# Editing a minibinder against a phasin domain-containing protein

The target is a phasin domain-containing protein, with this sequence: MNQDMINKANRLNETLFTQFSKAAEMQMNAFRRYADVAMDQARKVSEVRDLDGLKQLTTDQAETLKSLSDQFTQDWKAWQDYFSETRDQVQKVFEQDSSEPAKEKSPAAKASGSKSAA

The starting binder has this sequence: MSKKQKKVLNKLKKINLKAIFAIANFLFNLLMISSGGSGSEEAKELQRETQEVFEKLQREIEKLIKILEEED

Folding the sequences together gives this model.
Amino acid sequence: MNQDMINKANRLNETLFTQFSKAAEMQMNAFRRYADVAMDQARKVSEVRDLDGLKQLTTDQAETLKSLSDQFTQDWKAWQDYFSETRDQVQKVFEQDSSEPAKEKSPAAKASGSKSAA
Amino acid sequence: MSKKQKKVLNKLKKINLKAIFAIANFLFNLLMISSGGSGSEEAKELQRETQEVFEKLQREIEKLIKILEEED
């Protein structure tokens, strides 16, 4: 196995581990955010004592649903970006060897990386 | 609180549970789509289904707001 194949294998492993770590972090962060909202709402429900409190809870829950919908839209966008980034990073591993004059300053990687993430 | 007010509170509890289940369903099924190799069409359907649940719950809570405004 020559040096180029060894370098590609190492970069692929690093890329896959990085992308897996990103996915795990995204999932854990989302779960924590939604769990915090659920626990806060359960506490507020237990504190209702009268009509004024019930009106406040109902209004607050409507605002909470809107916030959850916004968070959901952001999470969906983040997952779409993650899938696109993962595809692009894997493709870059197989493309870098054809134009590699200096490894520290891969100019093509800057140009292709930013456009593909959009 | 009145019997009507207690019914509204119970509906708010159910709305909260339905929102939690919709989110959990989204997170679990998105993970399964990623690991199972399913295409982006399943992910798009999952997103649409979850959004529809939020829209339905928002309409339900707006009805409850109107009921409470009439309670006085």
């Amino acid at each position: 196995m020559n040096q180029d194949m060894i370098n590609k294998a190492n970069r692929l492993n690093e890329t896959l581990f990085t992308q897996f770590s990103k996915a795990a972090e995204m999932q854990m962060n989302a779960f924590r955010r939604y769990a915090d909202v659920a626990m806060d709402q359960a506490r507020k429900v237990s504190e209702v004592r009268d009509l004024d409190g019930l009106k406040q809870l109902t209004t607050d829950q409507a605002e909470t649903l809107k916030s959850l919908s916004d968070q959901f839209t952001q999470d969906w966008k983040a997952w779409q970006d993650y899938f696109s980034e993962t595809r692009d990073q894997v493709q870059k591993v197989f493309e870098q060897d054809s134009s590699e004059p200096a490894k520290e300053k891969s100019p093509a990687a800057k140009a292709s990386g930013s456009k593909s993430a959009a | 609180m009145s019997k009507k007010q207690k019914k509204v509170l119970n509906k708010l509890k159910k709305i909260n549970l339905k929102a939690i289940f919709a989110i959990a369903n989204f997170l679990f099924n998105l993970l399964m789509i990623s690991s199972g190799g399913s295409g982006s069409e399943e992910a798009k359907e999952l997103q649409r289904e979850t959004q529809e649940v939020f829209e339905k719950l928002q309409r339900e809570i707006e009805k409850l707001i109107k009921i409470l405004e009439e309670e006085d």

Every structure here is a model, and every verdict on binding is a prediction drawn from the modeled interface, not a measurement.

## Along the two binder helices

Could leucine in place of Gln5 and arginine in place of Ile23 give the binder a tighter hold on the target? No, the predicted hold stays similar. Leu5 lies against the target's Leu51 and Leu54, as the glutamine did. Arg23 gives up isoleucine's contact with the target's Leu68, but hydrogen-bonds to its Tyr34 and Gln71 and forms a salt bridge with its Asp75. These polar gains may only offset the lost packing and the cost of taking a charge out of water. The starting design remains the parent, the best design so far, on which the next trial builds.

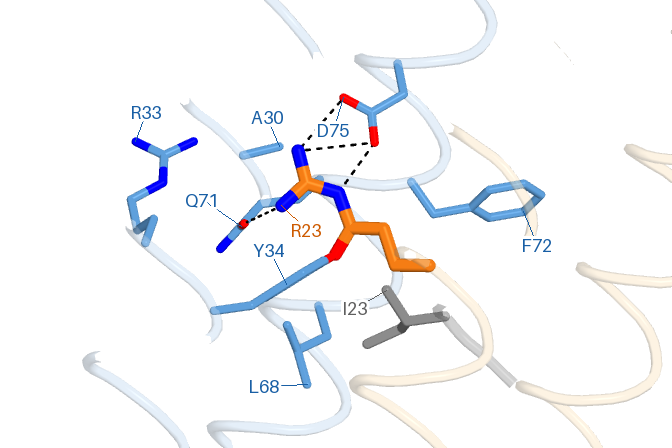
Arginine in place of Ile23 near the target's Tyr34, Gln71 and Asp75, with the old side chain gray, the new one orange and target residues blue. Here and below, any dashes link polar atoms that lie close in one sampled model; the text counts only contacts that most of the models share.

Hypothetically, would alanine in place of Leu12 and tyrosine in place of Phe54 make binding worse or better? Far worse, by prediction. In the parent, Leu12 on the first helix rests against the target's Leu57, Thr58 and Gln61, while Phe54 on the second meets its Leu65, Leu68, Ser69 and Phe72. The variant has no reliable bound pose, so its contacts cannot be read. Alanine could leave a cavity, and tyrosine could push a hydroxyl into a largely nonpolar patch.

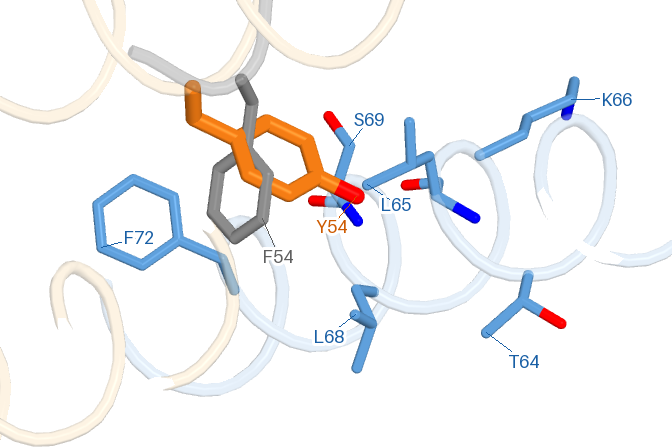
Tyrosine in place of Phe54, laid onto the parent's pose, near the target's Leu65, Leu68, Ser69 and Phe72.

Are methionine in place of Gln51 and leucine in place of Phe54 harmful or helpful? Helpful, the model says. Position 51 trades a hydrogen bond to the target's Ser69 for packing against its Phe72. The smaller Leu54 keeps the target's Ser69 and Phe72 but lets go of its Leu65 and Leu68. Meanwhile the binder's Ile20 gains the target's Tyr34 and Leu68, and its Ile23 gains Phe72, so removing the ring may let the first helix settle closer. Both edits are carried into the new parent.

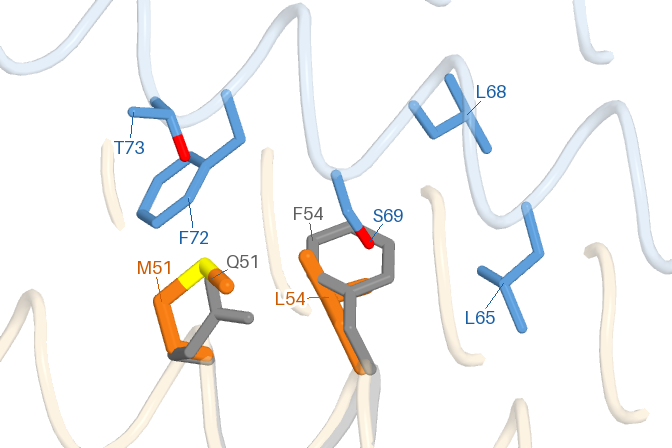
Leucine in place of Phe54 and methionine in place of Gln51, near the target's Ser69 and Phe72.

Would a variant with phenylalanine in place of Ile61 and alanine in place of Leu64 bind less well than the parent? Yes, it is expected to bind far less well. Phe61 keeps isoleucine's contacts with the target's Gln61, Ala62 and Leu65 and adds Thr58, which the binder's Leu64 only grazed and Ala64 no longer reaches steadily. Elsewhere a hydrogen bond appears, but the binder's Leu12, Ile20 and Leu54 each lose some packing. The ring may wedge the surfaces apart, or alanine may weaken the binder's own core.

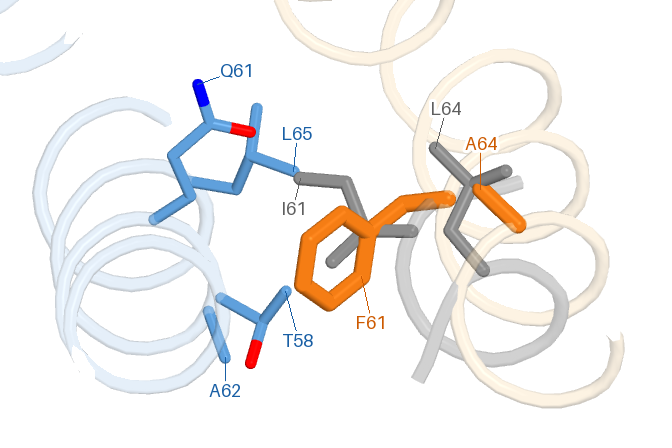
Phenylalanine in place of Ile61 and alanine in place of Leu64, near the target's Thr58, Gln61, Ala62 and Leu65.

If only improvements are worth keeping, do leucine in place of Ile23 and valine in place of Ile61 qualify? They do; predicted binding goes up. Leu23 meets the same target residues as before: Tyr34, Leu68 and Phe72. Val61, though smaller, keeps the target's Gln61, Ala62 and Leu65 and adds Thr58. The binder's Asn16 now hydrogen-bonds to the backbone of the target's Ala38, and the binder's Leu57 regains the target's Leu65, although Ile20 loses a contact. This suggests a closer overall fit, with neither edit singled out. Both pass into the new parent.

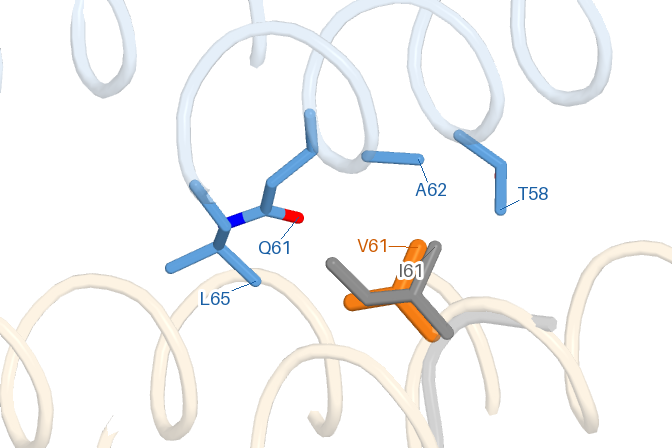
Valine in place of Ile61, near the target's Thr58, Gln61, Ala62 and Leu65.

## The first helix and its surroundings

Could alanine in place of Leu12 and phenylalanine in place of Leu31 tighten the hold? No, the predicted hold is far looser. In the parent, Leu31 merely brushes the target's Gln27, whereas Leu12 sits against the target's Leu57, Thr58 and Gln61. Again no trustworthy pose emerges. Both variants with Ala12 have lost their pose, which suggests that this leucine is an anchor, though it has not been edited alone.

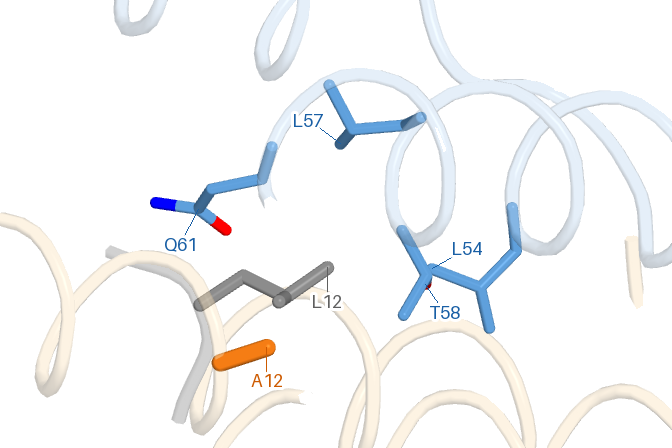
Alanine in place of Leu12, laid onto the parent's pose, near the target's Leu57, Thr58 and Gln61.

Would phenylalanine in place of Leu31, now with threonine in place of Ile65, make binding worse or better? Neither, as modeled. Phe31 reaches the target's Phe20, which leucine did not, while Thr65 keeps only a trace of isoleucine's contact with the target's Thr58. A small gain may cancel a small loss. Since Phe31 is tolerated here, suspicion for the previous result falls more heavily on Ala12.

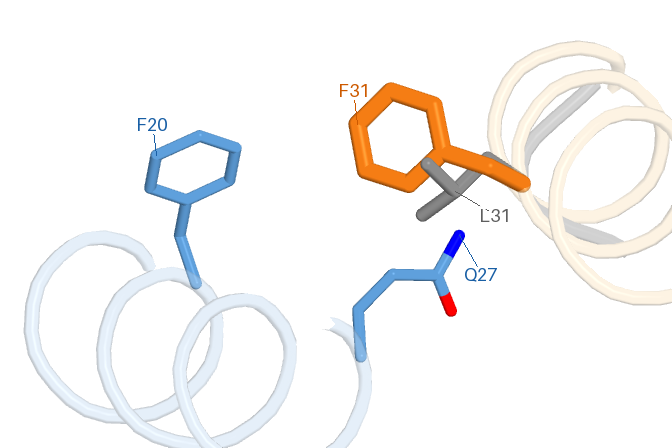
Phenylalanine in place of Leu31, near the target's Phe20 and Gln27.

Are isoleucine in place of Leu30 and isoleucine in place of Glu71 harmful or helpful? Neither, going by the prediction. Ile30 covers the target's Trp79 and Phe83 as leucine did, so these rings seem to accept either shape. In the binder's tail, Ile71 packs against the target's Leu51, which glutamate scarcely reached, while the binder's Asn16 loses its hold on the target's Ala38. The parent stays.

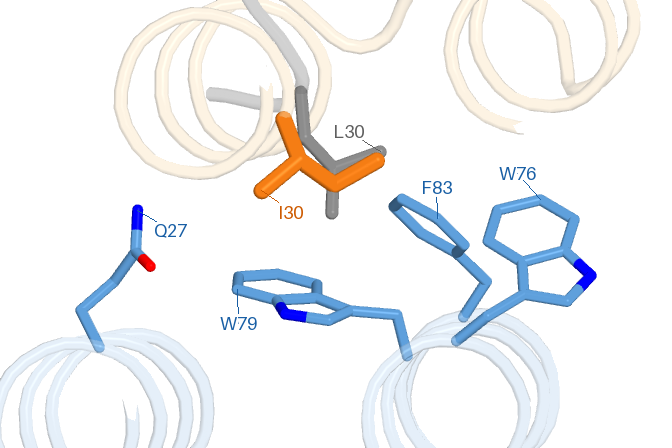
Isoleucine in place of Leu30, near the target's Trp79 and Phe83.

Would a variant with valine in place of Ile20 and glutamate in place of Asp72 bind less well than the parent? No, it is expected to bind about as well. Val20 keeps the target's Ala38 but falls short of its Tyr34. The binder's terminal acid shifts from grazing the target's Lys55 to grazing its Leu51, and the binder's Gln58 gains a hydrogen bond to the target's backbone. The contact between Ile20 and the tyrosine appears dispensable in this setting.

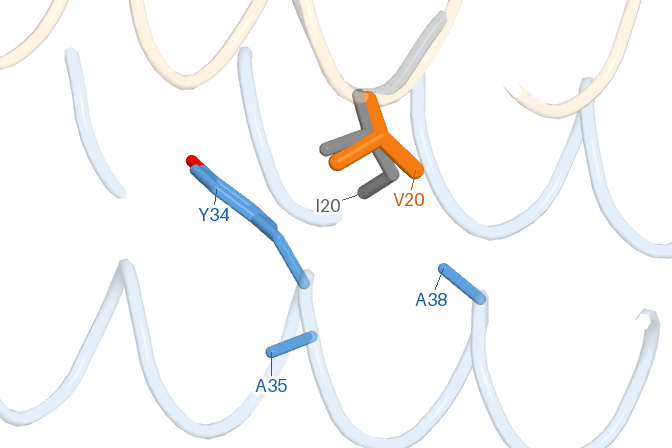
Valine in place of Ile20, near the target's Tyr34 and Ala38.

## The target's aromatic surface

Do tryptophan in place of Leu23 and threonine in place of Leu27 qualify as an improvement? They do not; predicted binding drops sharply. Trp23 keeps the target's Tyr34 but leaves its Leu68 and Phe72 for Ala30 and Phe31. The binder's Leu27 had covered the target's Gln27, Ala30, Phe31 and Tyr34, with a backbone hydrogen bond to Gln27; threonine only skims that glutamine. The likely cost is twofold: the large ring abandons leucine's seat, and the short polar side chain cannot fill its own.

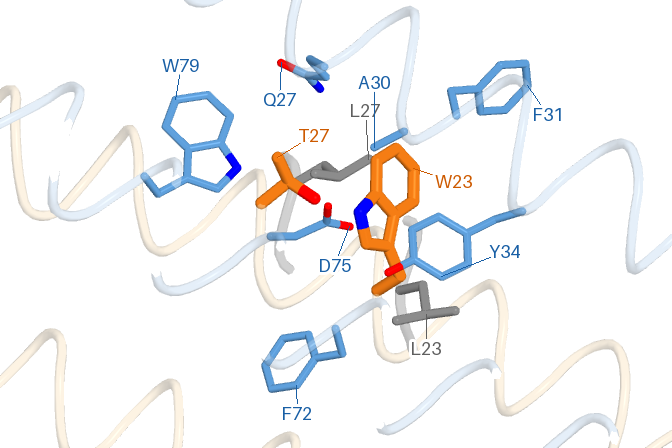
Tryptophan in place of Leu23 and threonine in place of Leu27, near the target's Gln27, Ala30, Phe31, Tyr34 and Phe72.

Could methionine in place of Leu27 and leucine in place of Gln47 give a tighter hold? No, the modeled hold is much looser. Met27 keeps all of leucine's partners, and Leu47 meets the target's Phe72 and Trp76 just as glutamine did. Elsewhere the binder's Phe26 loses the target's Trp76, its Leu54 loses Phe72, and its Asn16 loses packing against Ala38. That hints at a disturbed fit, but the contacts do not explain so large a drop.

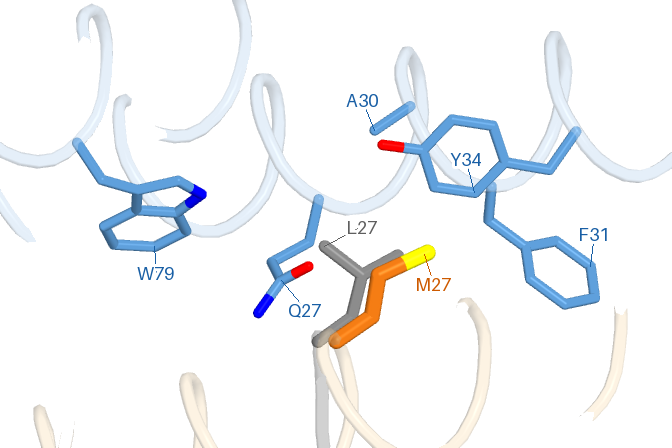
Methionine in place of Leu27, near the target's Gln27, Ala30, Phe31 and Tyr34.

Suppose isoleucine stands in place of Leu30 and alanine in place of Gln47: is binding worse or better? The prediction is neither. Ile30 again preserves contact with the target's Trp79 and Phe83. Ala47 keeps the target's Trp76 but loses Phe72, while the binder's Phe26 gains Trp79. Glutamine therefore seems unnecessary at position 47, so the previous drop more likely came from leucine's particular shape there, from Met27, or from both.

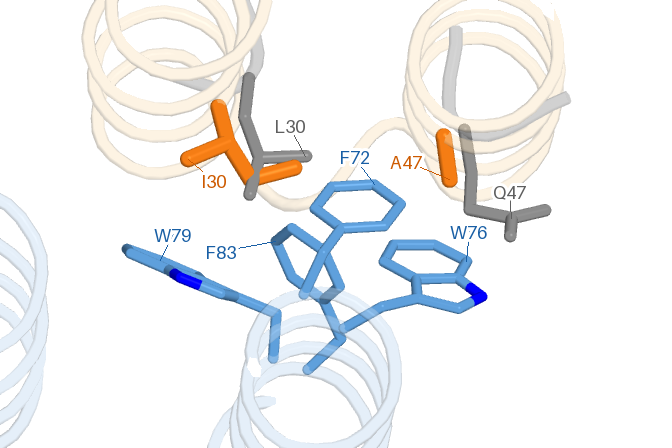
Isoleucine in place of Leu30 and alanine in place of Gln47, near the target's Phe72, Trp76, Trp79 and Phe83.

Are glutamate in place of Ala19 and lysine in place of Leu30 harmful or helpful? Harmful, according to the model. Glu19 presses against the target's Leu65 and Leu68, which alanine hardly touched, and Lys30 keeps the target's Trp79 but loses Phe83. Each edit brings a charge to a nonpolar surface without gaining a salt bridge, so either could be paying to shed water with little in return.

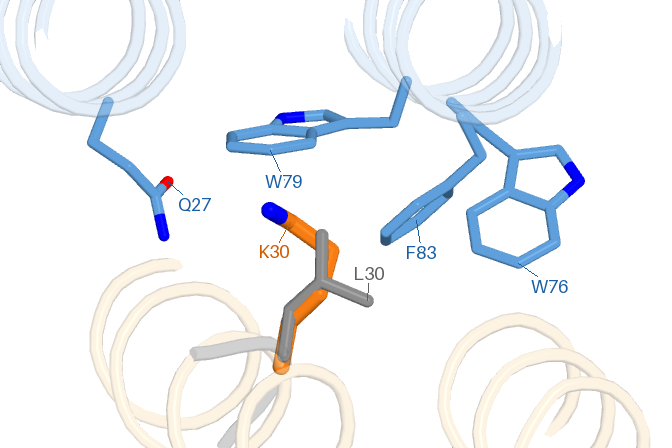
Lysine in place of Leu30, near the target's Trp79 and Phe83.

## The ends and flanks of the interface

Would a variant with valine in place of Met1 and tryptophan in place of Glu69 bind less well than the parent? No, about as well, by prediction. Val1 keeps Arg49 and Asp50 in the target's loop but loses Val48. Trp69 lies against the target's Lys55, where glutamate had no lasting contact. These peripheral changes may balance, or simply matter little.

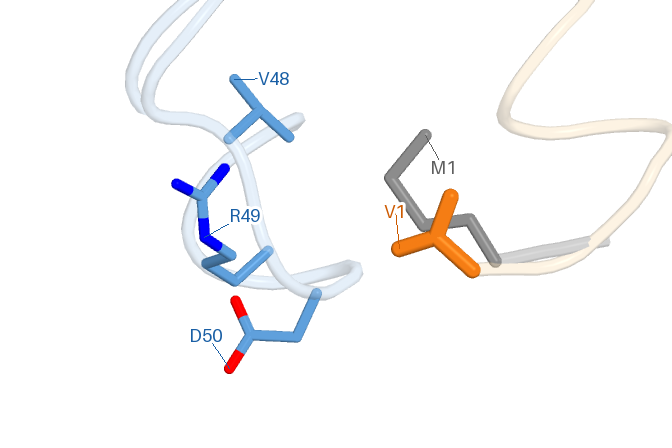
Valine in place of Met1, near the target's Val48, Arg49 and Asp50.

Do glutamate in place of Leu31 and alanine in place of Leu54 earn a place as improvements? They do not; predicted binding goes down. Glu31 stays marginal, like the leucine, brushing the target's Phe20 and Gln27. Ala54 loses the target's Phe72 and only grazes its Ser69. Lost packing at position 54 is the more visible explanation, though the new charge may contribute. Shrinking phenylalanine to leucine accompanied a gain, but alanine may go too far.

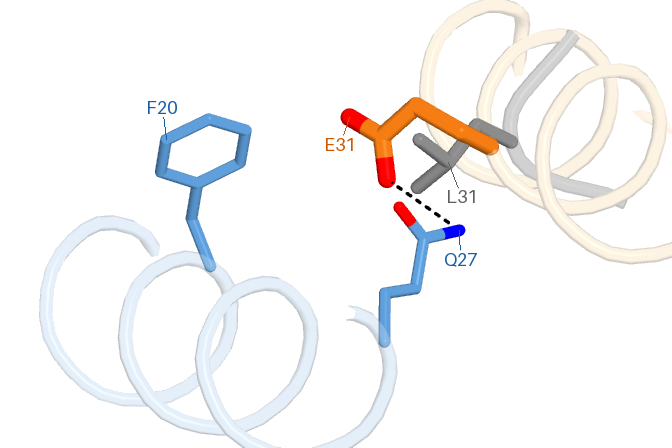
Glutamate in place of Leu31, near the target's Phe20 and Gln27.

Could phenylalanine in place of Lys13 and tyrosine in place of Lys44 tighten the hold? No, the computed hold stays similar. Phe13 makes less contact with the target's Val45 than lysine did. Tyr44 keeps the target's Trp76 and adds a hydrogen bond to its Gln80. The binder's Gln58 trades the target's Leu65 and Ser69 for a hydrogen bond to the backbone of Ala62. These exchanges seem to even out.

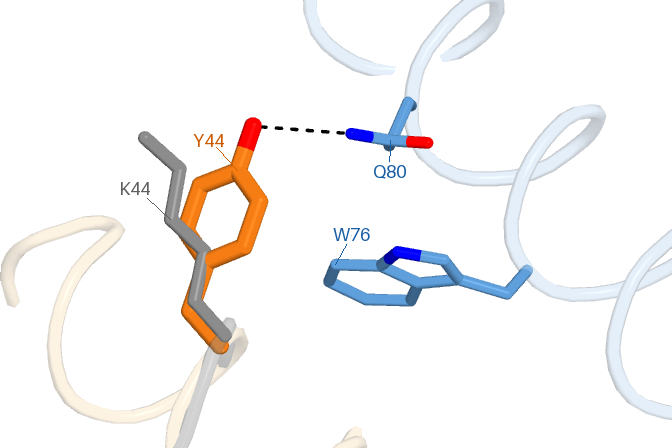
Tyrosine in place of Lys44, near the target's Trp76 and Gln80.

## What the target wants from a binder

The best design overall comes from the fifth trial and carries Leu23, Met51, Leu54 and Val61. It is predicted to bind far better than the starting binder, with a confidently modeled interface.

Its sequence is: MSKKQKKVLNKLKKINLKAIFALANFLFNLLMISSGGSGSEEAKELQRETMEVLEKLQREVEKLIKILEEED

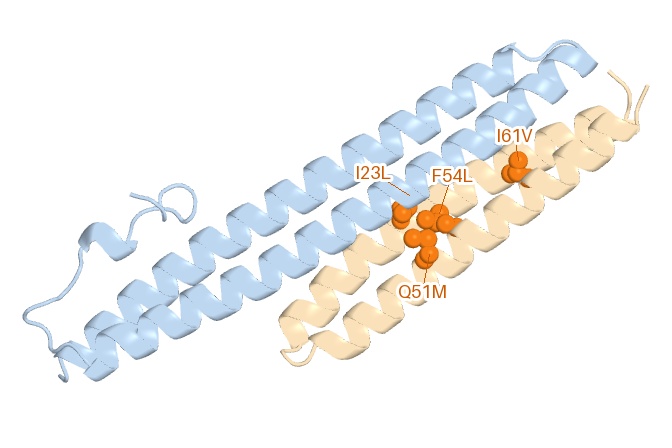
The whole final complex, with the target pale blue, the binder pale orange and the side chains that differ from the start as orange spheres.

The predictions favor a long nonpolar face built largely from medium-sized side chains, although paired edits leave individual contributions uncertain. On the binder's first helix, they favor Leu12 against the target's Leu57, Thr58 and Gln61; Leu23 among its Tyr34, Leu68 and Phe72; Leu27 over its Ala30, Phe31 and Tyr34; and leucine or isoleucine at position 30 against its Trp79 and Phe83. On the second helix, they favor Met51 and Leu54 against the target's Phe72, and a compact Val61 beside its Thr58, Ala62 and Leu65.

They argue against alanine at binder positions 12 and 54, large rings at 23 and 61, replacing Leu27, and unpartnered charges at 19 and 30. New contacts at the fringes bring no clear predicted gain, while both improvements come from refitting the nonpolar center.